Substitutions in a minibinder against the flagellar protein FlgN

The target is FlgN, a flagellar protein from Pseudomonadota; the sequence used may be a single domain of it. The site is a mostly helical surface where aliphatic side chains lie among charged ones, and the binder is a helical protein of 94 residues.

Target sequence: MPLDDTLSSIEAQLQDMQAALLSSDPQTLERTAAQLRQAATTLVQALGPGVPQGAAERVQAIARRLSLVRDQLARVLALTERQAASLLPPAQGVTYGPSIASPGARIYRAPG

Starting binder: MSKIEKKKKAAIKLAKKLKKKVKKLKKKGIDLSEYGVSEKEIEDLLRALKNVKPGESFLFEIILTFIVALAINLIIFFDPEEIKELAEIMKKLN

Here is the predicted structure of the unmutated complex.
């Protein structure tokens, strides 16, 4: 699969994943997560022989979006309580800014 | 070994490779916060992965996807031989 198609595929799957996270439908989230993993695997395979210089910026942009998805996935894991307590970022789950709520994880002086 | 246990083993292997790479990058002075990655996050992920039960398919799918996302966040730091190995492990997660 050409690299441009692979990049477009994972970008589309990222959008679908974010939408699935908002839907609260576990079956949709499971399916979309599996599709994202498939697209990510294809991307890693496409990057093995070499990364064209023009693609490096697009790959990094995808990586930044994946960091945001990881924050959302951590929130989903927190809802199961059993595993998520160890994976949950600082308790600023309603904040959509950077992936951290404050320097040092819990130092933010929010009113509570 | 069930298919889920094979995926769990592959996921643990992937997470350990990511943790090892993160440690090396930190020793080189690379700021991994720019990539949204921390060693603690990977350690917590490994713990969650080892504790997931075979019947918890939803939770397991989310953990697998989290690990794969981390792999992409770090992919630019792996050399070609490492990328080939990552790809082979990631195929087992699908």
């Amino acid at each position: 699969m050409p690299l441009d198609d692979t990049l477009s595929s994972i970008e589309a799957q990222l959008q679908d994943m974010q939408a699935a996270l908002l839907s609260s439908d576990p079956q949709t989230l499971e399916r979309t997560a599996a599709q994202l993993r498939q697209a990510a695997t294809t991307l890693v395979q496409a990057l093995g022989p070499g990364v064209p210089q023009g693609a490096a910026e697009r790959v990094q942009a995808i990586a930044r979006r994946l960091s945001l998805v990881r924050d959302q996935l951590a929130r989903v894991l927190a809802l199961t309580e059993r595993q998520a307590a160890s994976l949950l970022p600082p308790a600023q789950g309603v904040t959509y800014g950077p992936s951290i709520a404050s320097p040092g994880a819990r130092i933010y002086r929010a009113p509570g | 070994m069930s298919k889920i246990e094979k995926k769990k083993k592959a996921a643990i292997k992937l997470a350990k490779k990511l943790k090892k790479k993160v440690k090396k990058l930190k020793k080189k002075g690379i700021d991994l916060s720019e990539y949204g990655v921390s060693e603690k996050e990977i350690e917590d992920l490994l713990r969650a992965l080892k504790n997931v039960k075979p019947g918890e398919s939803f939770l397991f799918e989310i953990i697998l996807t989290f690990i794969v996302a981390l792999a992409i966040n770090l992919i630019i730091f792996f050399d070609p031989e490492e990328i080939k190995e990552l790809a082979e492990i990631m195929k087992k997660l699908n």

At the start, the binder's third helix runs past target Glu30, Arg37, Leu73 and Arg70, and its fourth lies against target Thr41, Val44 and Gln45. All structures and outcomes here are computed predictions, with no experiment behind them.

The first mutant changes binder isoleucine 72 to tryptophan and ranks far lower than the starting design. Ile72, in the third helix, sits among target Ala40, Leu43 and Leu66. Tryptophan keeps these neighbours and adds Val44, Leu47 and Val59, but its large ring probably crowds the helices.

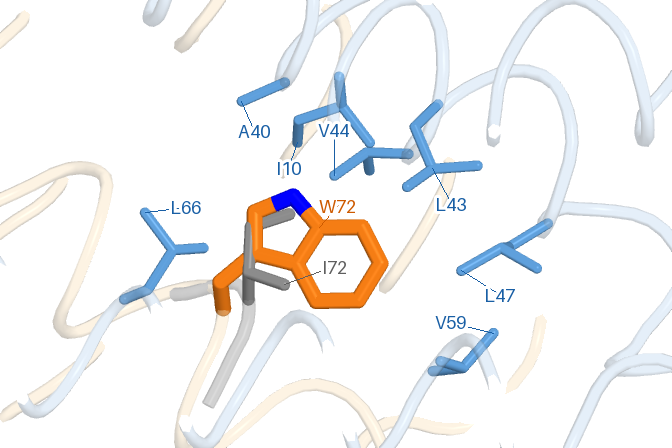
Isoleucine 72 to tryptophan, with the old side chain gray, the new one orange and target residues, including Ala40, Leu43 and Leu66, blue. Here and below, any dashes link polar atoms that lie close in one sampled model; a bond that most other predictions lack is treated as absent in the text.

Changing binder isoleucine 75 to threonine, also in the third helix, is a predicted loss. Isoleucine rests against target Val44 and Leu47, whereas threonine only grazes Val44. Its hydroxyl is probably a poor match for this nonpolar patch.

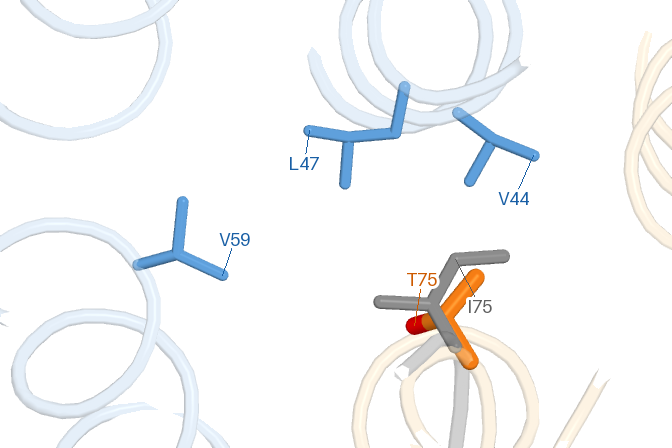
Isoleucine 75 to threonine, beside target Val44, Leu47 and Val59.

The substitution of binder isoleucine 72 to glutamate comes out far behind in the prediction. The binder can no longer be placed reliably, plausibly because burying a charge between target Leu43 and Leu66 is costly.

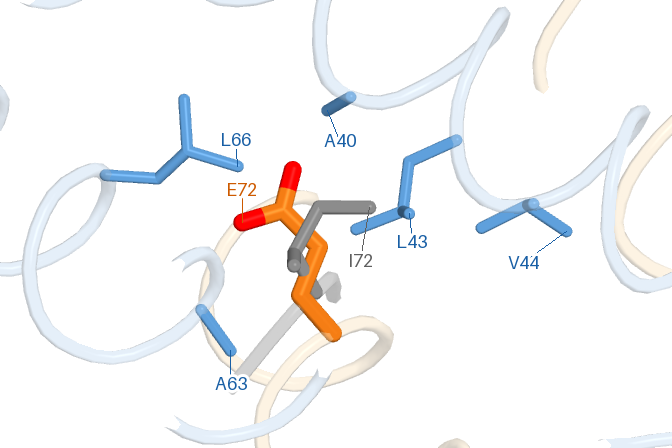
Isoleucine 72 to glutamate, with target Ala40, Leu43 and Leu66.

With binder methionine 90 to aspartate, predicted affinity decreases sharply. Met90 extends from the fourth helix over target Ala40, Thr41 and Val44. The mutant's position is uncertain, but a short, charged side chain seems ill suited to covering that surface.

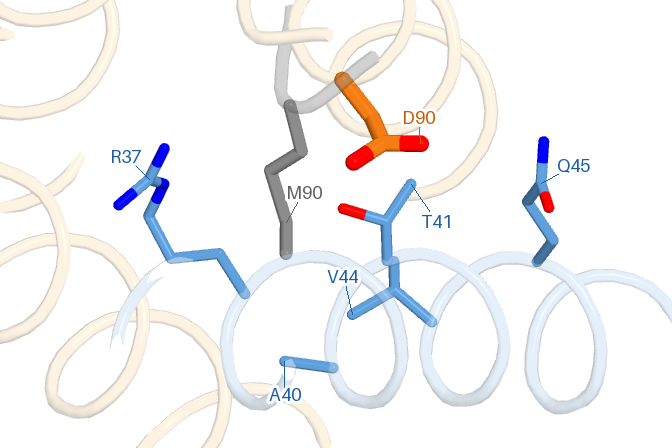
Methionine 90 to aspartate, overlaid on the earlier design's pose, with target Ala40, Thr41 and Val44.

A mutant taking binder alanine 87 to serine is inferior by the score. Both residues touch target Gln45 from the fourth helix, so the contacts leave the loss unexplained.

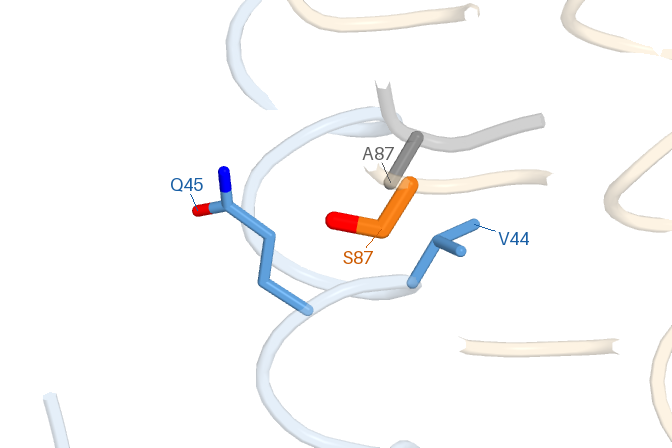
Alanine 87 to serine, next to target Val44 and Gln45.

Binder isoleucine 75 to tyrosine brings a large predicted loss. Tyrosine has no lasting hold on target Val44 or Leu47. Binder Ile72 gains target Val44 and binder Phe77 gains Gln60, but binder Ala69 leaves Leu66, and binder Asn73 loses its hydrogen bonds to target Arg70 and the Ala63 backbone. The ring may be too large to fit without disturbing its helix.

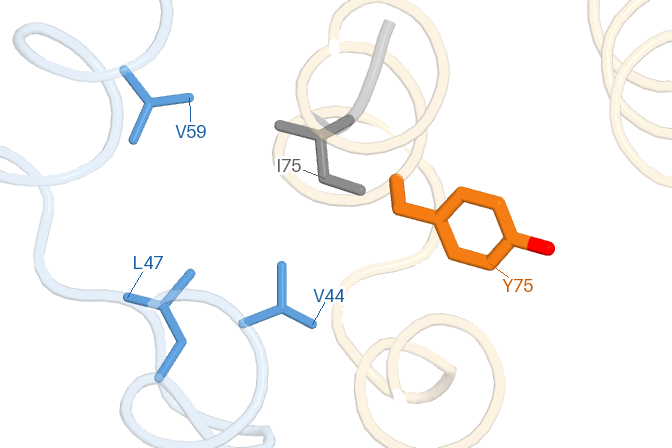
Isoleucine 75 to tyrosine, with target Val44, Leu47 and Val59.

Together, binder leucine 59 to aspartate and glutamate 61 to methionine rank about level with the starting design and are not kept. In the third helix, Leu59 meets target Leu77 and Thr80, while Glu61 touches target Glu30 and forms a salt bridge with Arg37. Neither replacement stays in contact. The binder docks differently, so the tie says little about whether the original contacts matter.

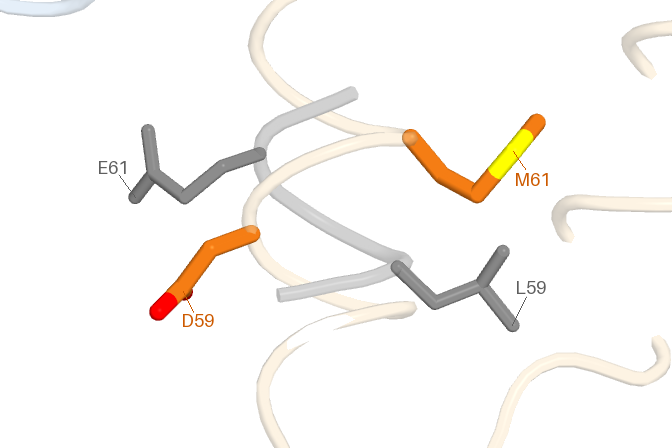
Leucine 59 to aspartate and glutamate 61 to methionine, with the old binder superimposed on the new pose.

Taking binder isoleucine 72 to lysine ranks far lower and yields no dependable placement. As with glutamate, the likely problem is a charge in the hydrophobic patch of target Ala40, Leu43 and Leu66.

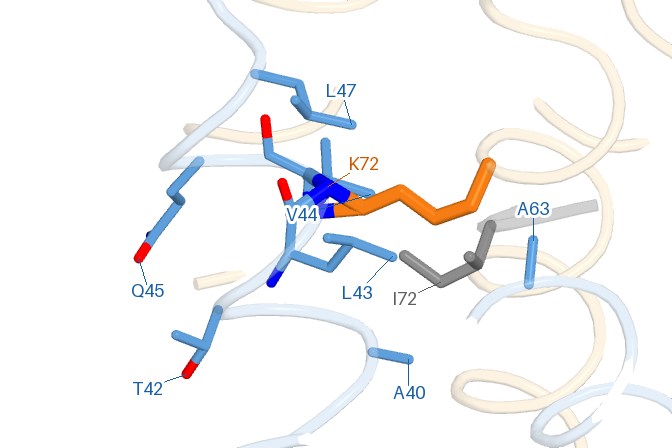
Isoleucine 72 to lysine, with target Ala40, Leu43 and Val44.

Pairing binder alanine 48 to histidine with leucine 93 to glutamine leaves the prediction essentially unchanged, so the start remains the best design so far. Position 48, in the second helix, has no persistent target partner in either form. In the fourth helix, the backbone hydrogen bond from Leu93 to target Arg37 disappears. The binder again sits differently, which obscures what either substitution does.

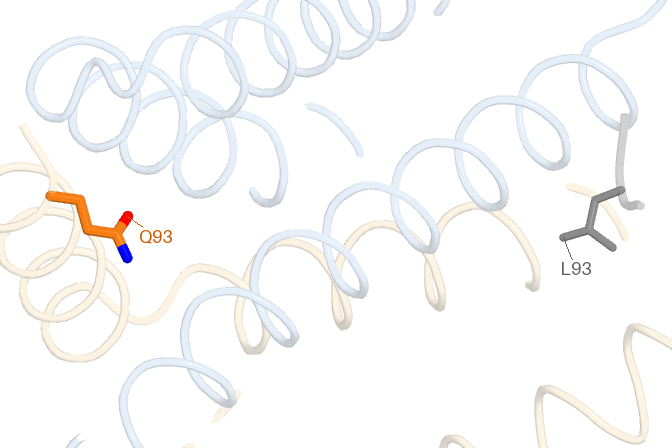
Leucine 93 to glutamine, with the old binder superimposed on the new pose.

Binder isoleucine 75 to valine brings a predicted gain and becomes the best design so far. Valine keeps target Leu47 and gives up Val44, which binder Ala87 now reaches. Binder Ile76 also meets target Gln60, and the backbone of binder Tyr35 hydrogen bonds to target Ser67. Given the threonine and tyrosine results, a small, fully nonpolar residue seems to let its neighbours settle best.

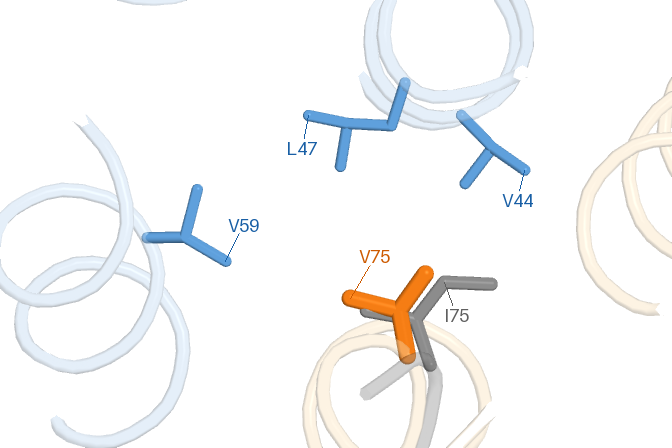
Isoleucine 75 to valine, beside target Val44, Leu47 and Val59.

On the Val75 design, binder glutamate 34 to arginine with lysine 91 to isoleucine is far inferior by the score. Loop residue Glu34 forms a salt bridge with target Arg64, which arginine loses and may turn into repulsion. Lys91, in the fourth helix, touches target Thr41 and Gln45, and isoleucine retains only Gln45. The binder shifts and its Tyr35 loses the bond to target Ser67. Either substitution, or both, could be responsible.

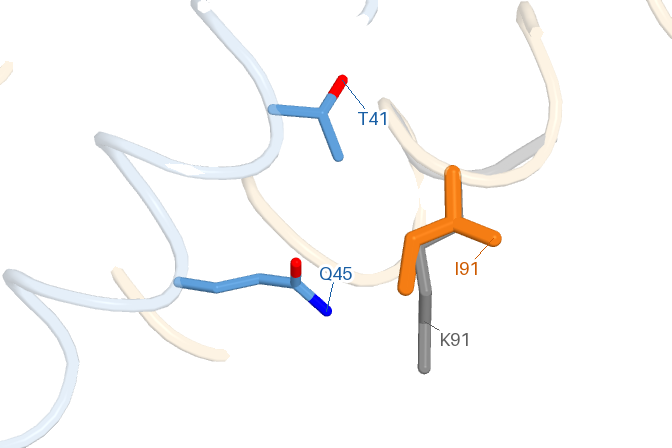
Lysine 91 to isoleucine, with the old binder superimposed on the new pose near target Thr41 and Gln45.

Predicted affinity decreases greatly with binder alanine 87 to arginine. Alanine lies against target Val44 and Gln45, while arginine finds no stable partner. The binder moves, separating its Val75 from target Leu47 and breaking the bond between its Asn73 and target Arg70. There is probably no room here for a long, charged side chain.

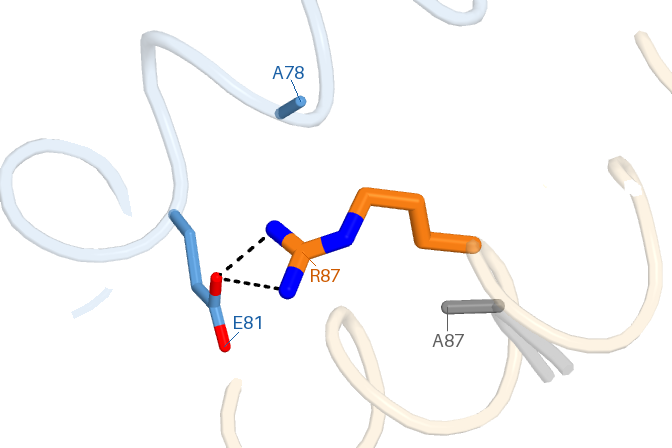
Alanine 87 to arginine, with the old binder superimposed on the new pose and target Ala78 and Glu81 drawn.

Changing binder alanine 87 to valine comes out behind in the prediction. Valine still touches target Val44 and Gln45, and binder Val75 gains Val44, but binder Asn73, Pro80 and Lys91 lose target Ser67, Pro49 and Gln45 respectively. Even modest extra bulk may hold the fourth helix away, which would also fit serine and arginine.

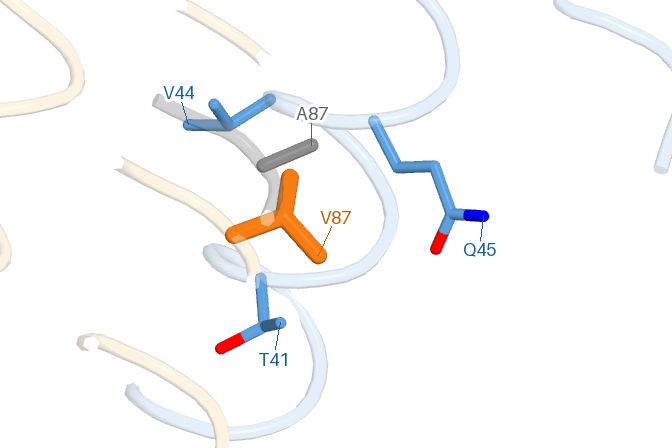
Alanine 87 to valine, with target Thr41, Val44 and Gln45.

The mutant with binder methionine 90 to lysine ranks far lower, and its docking is unresolved. Lysine is roughly as long as methionine, so this result and the aspartate one suggest that the surface at target Ala40, Thr41 and Val44 needs an uncharged cover.

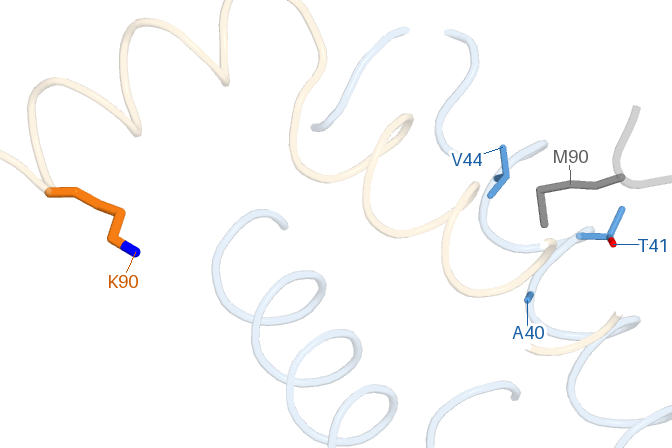
Methionine 90 to lysine, overlaid on the earlier design's pose, with target Ala40, Thr41 and Val44.

Combining binder isoleucine 62 to leucine with phenylalanine 66 to tyrosine is superior by the score, and both third-helix substitutions join Val75 in the best design so far. Leu62 keeps target Leu73 and Leu77 and adds Leu29 and Val76. Tyr66 keeps target Arg70, Leu73 and Ala74 and adds Leu77. Fuller coverage of this leucine-rich patch may explain the gain, though neither substitution is tested alone.

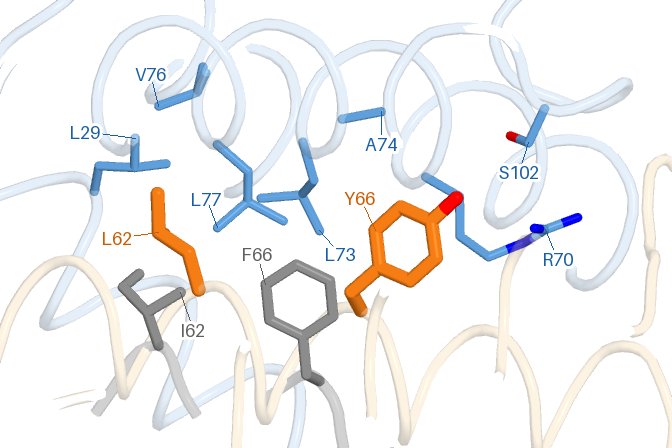
Isoleucine 62 to leucine and phenylalanine 66 to tyrosine, with target Leu29, Arg70, Leu73 and Leu77.

Against that design, binder glutamate 61 to tryptophan is a predicted loss. Tryptophan still touches target Glu30 and keeps the backbone hydrogen bond to Arg37, but leans on that arginine without a salt bridge. Binder Phe58 and Leu62 also lose target Val76 and Leu73 respectively. In this docking arrangement, the missing charge pair or the added bulk may be the cost.

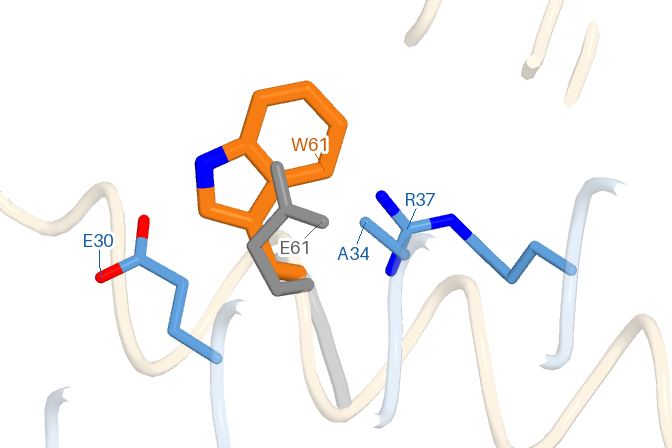
Glutamate 61 to tryptophan, near target Glu30, Ala34 and Arg37.

With binder phenylalanine 58 to leucine, predicted affinity increases, and the substitution is kept. Near the start of the third helix, leucine retains target Pro26 and Leu29 and exchanges Val76 for Glu30. Some contacts lapse elsewhere, including that of binder Leu62 with target Val76. The smaller side chain may fit more easily, but the contacts alone do not account for the gain.

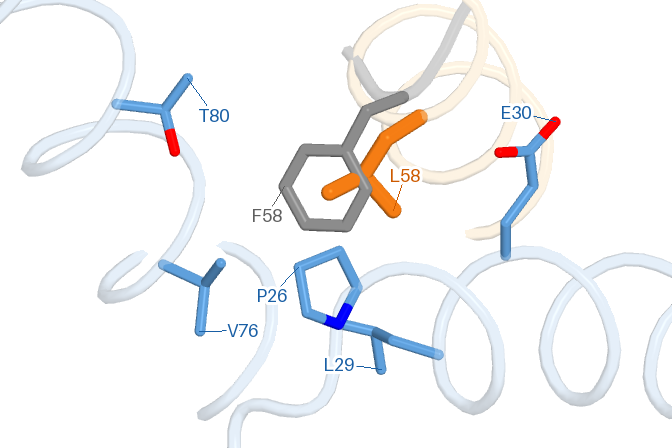
Phenylalanine 58 to leucine, with target Pro26, Leu29, Glu30 and Val76.

The best design overall carries Leu58, Leu62, Tyr66 and Val75. It ranks far higher than the start, and its interface is predicted with confidence.

Final binder: MSKIEKKKKAAIKLAKKLKKKVKKLKKKGIDLSEYGVSEKEIEDLLRALKNVKPGESLLFELILTYIVALAINLVIFFDPEEIKELAEIMKKLN

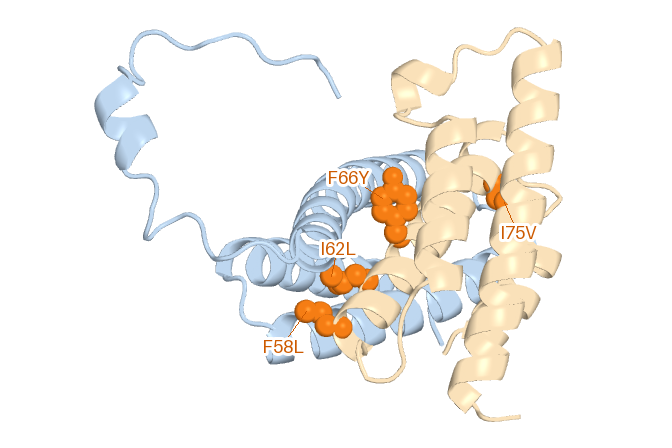
The whole final complex, with the target pale blue, the binder pale orange and side chains that differ from the start as orange spheres.

For this target, the predictions favor closely fitted nonpolar side chains along the binder's third and fourth helices. They prefer isoleucine at 72, between target Val44 and Leu66, and methionine at 90, over target Ala40, Thr41 and Val44. Small residues suit the nearby positions, with valine at 75 and alanine at 87. Toward target Leu29, Leu73 and Leu77, they favor binder Leu58 and the pairing of Leu62 with Tyr66.

Polar contacts accompany this core in the best model: binder Glu61 and Thr65 engage target Arg37, and binder Asn73 bonds to target Arg70, although their separate value is not established. The predictions argue against a charge of either sign at binder positions 72 and 90, large rings at 61, 72 and 75, a polar side chain at 75, and growth beyond alanine at 87.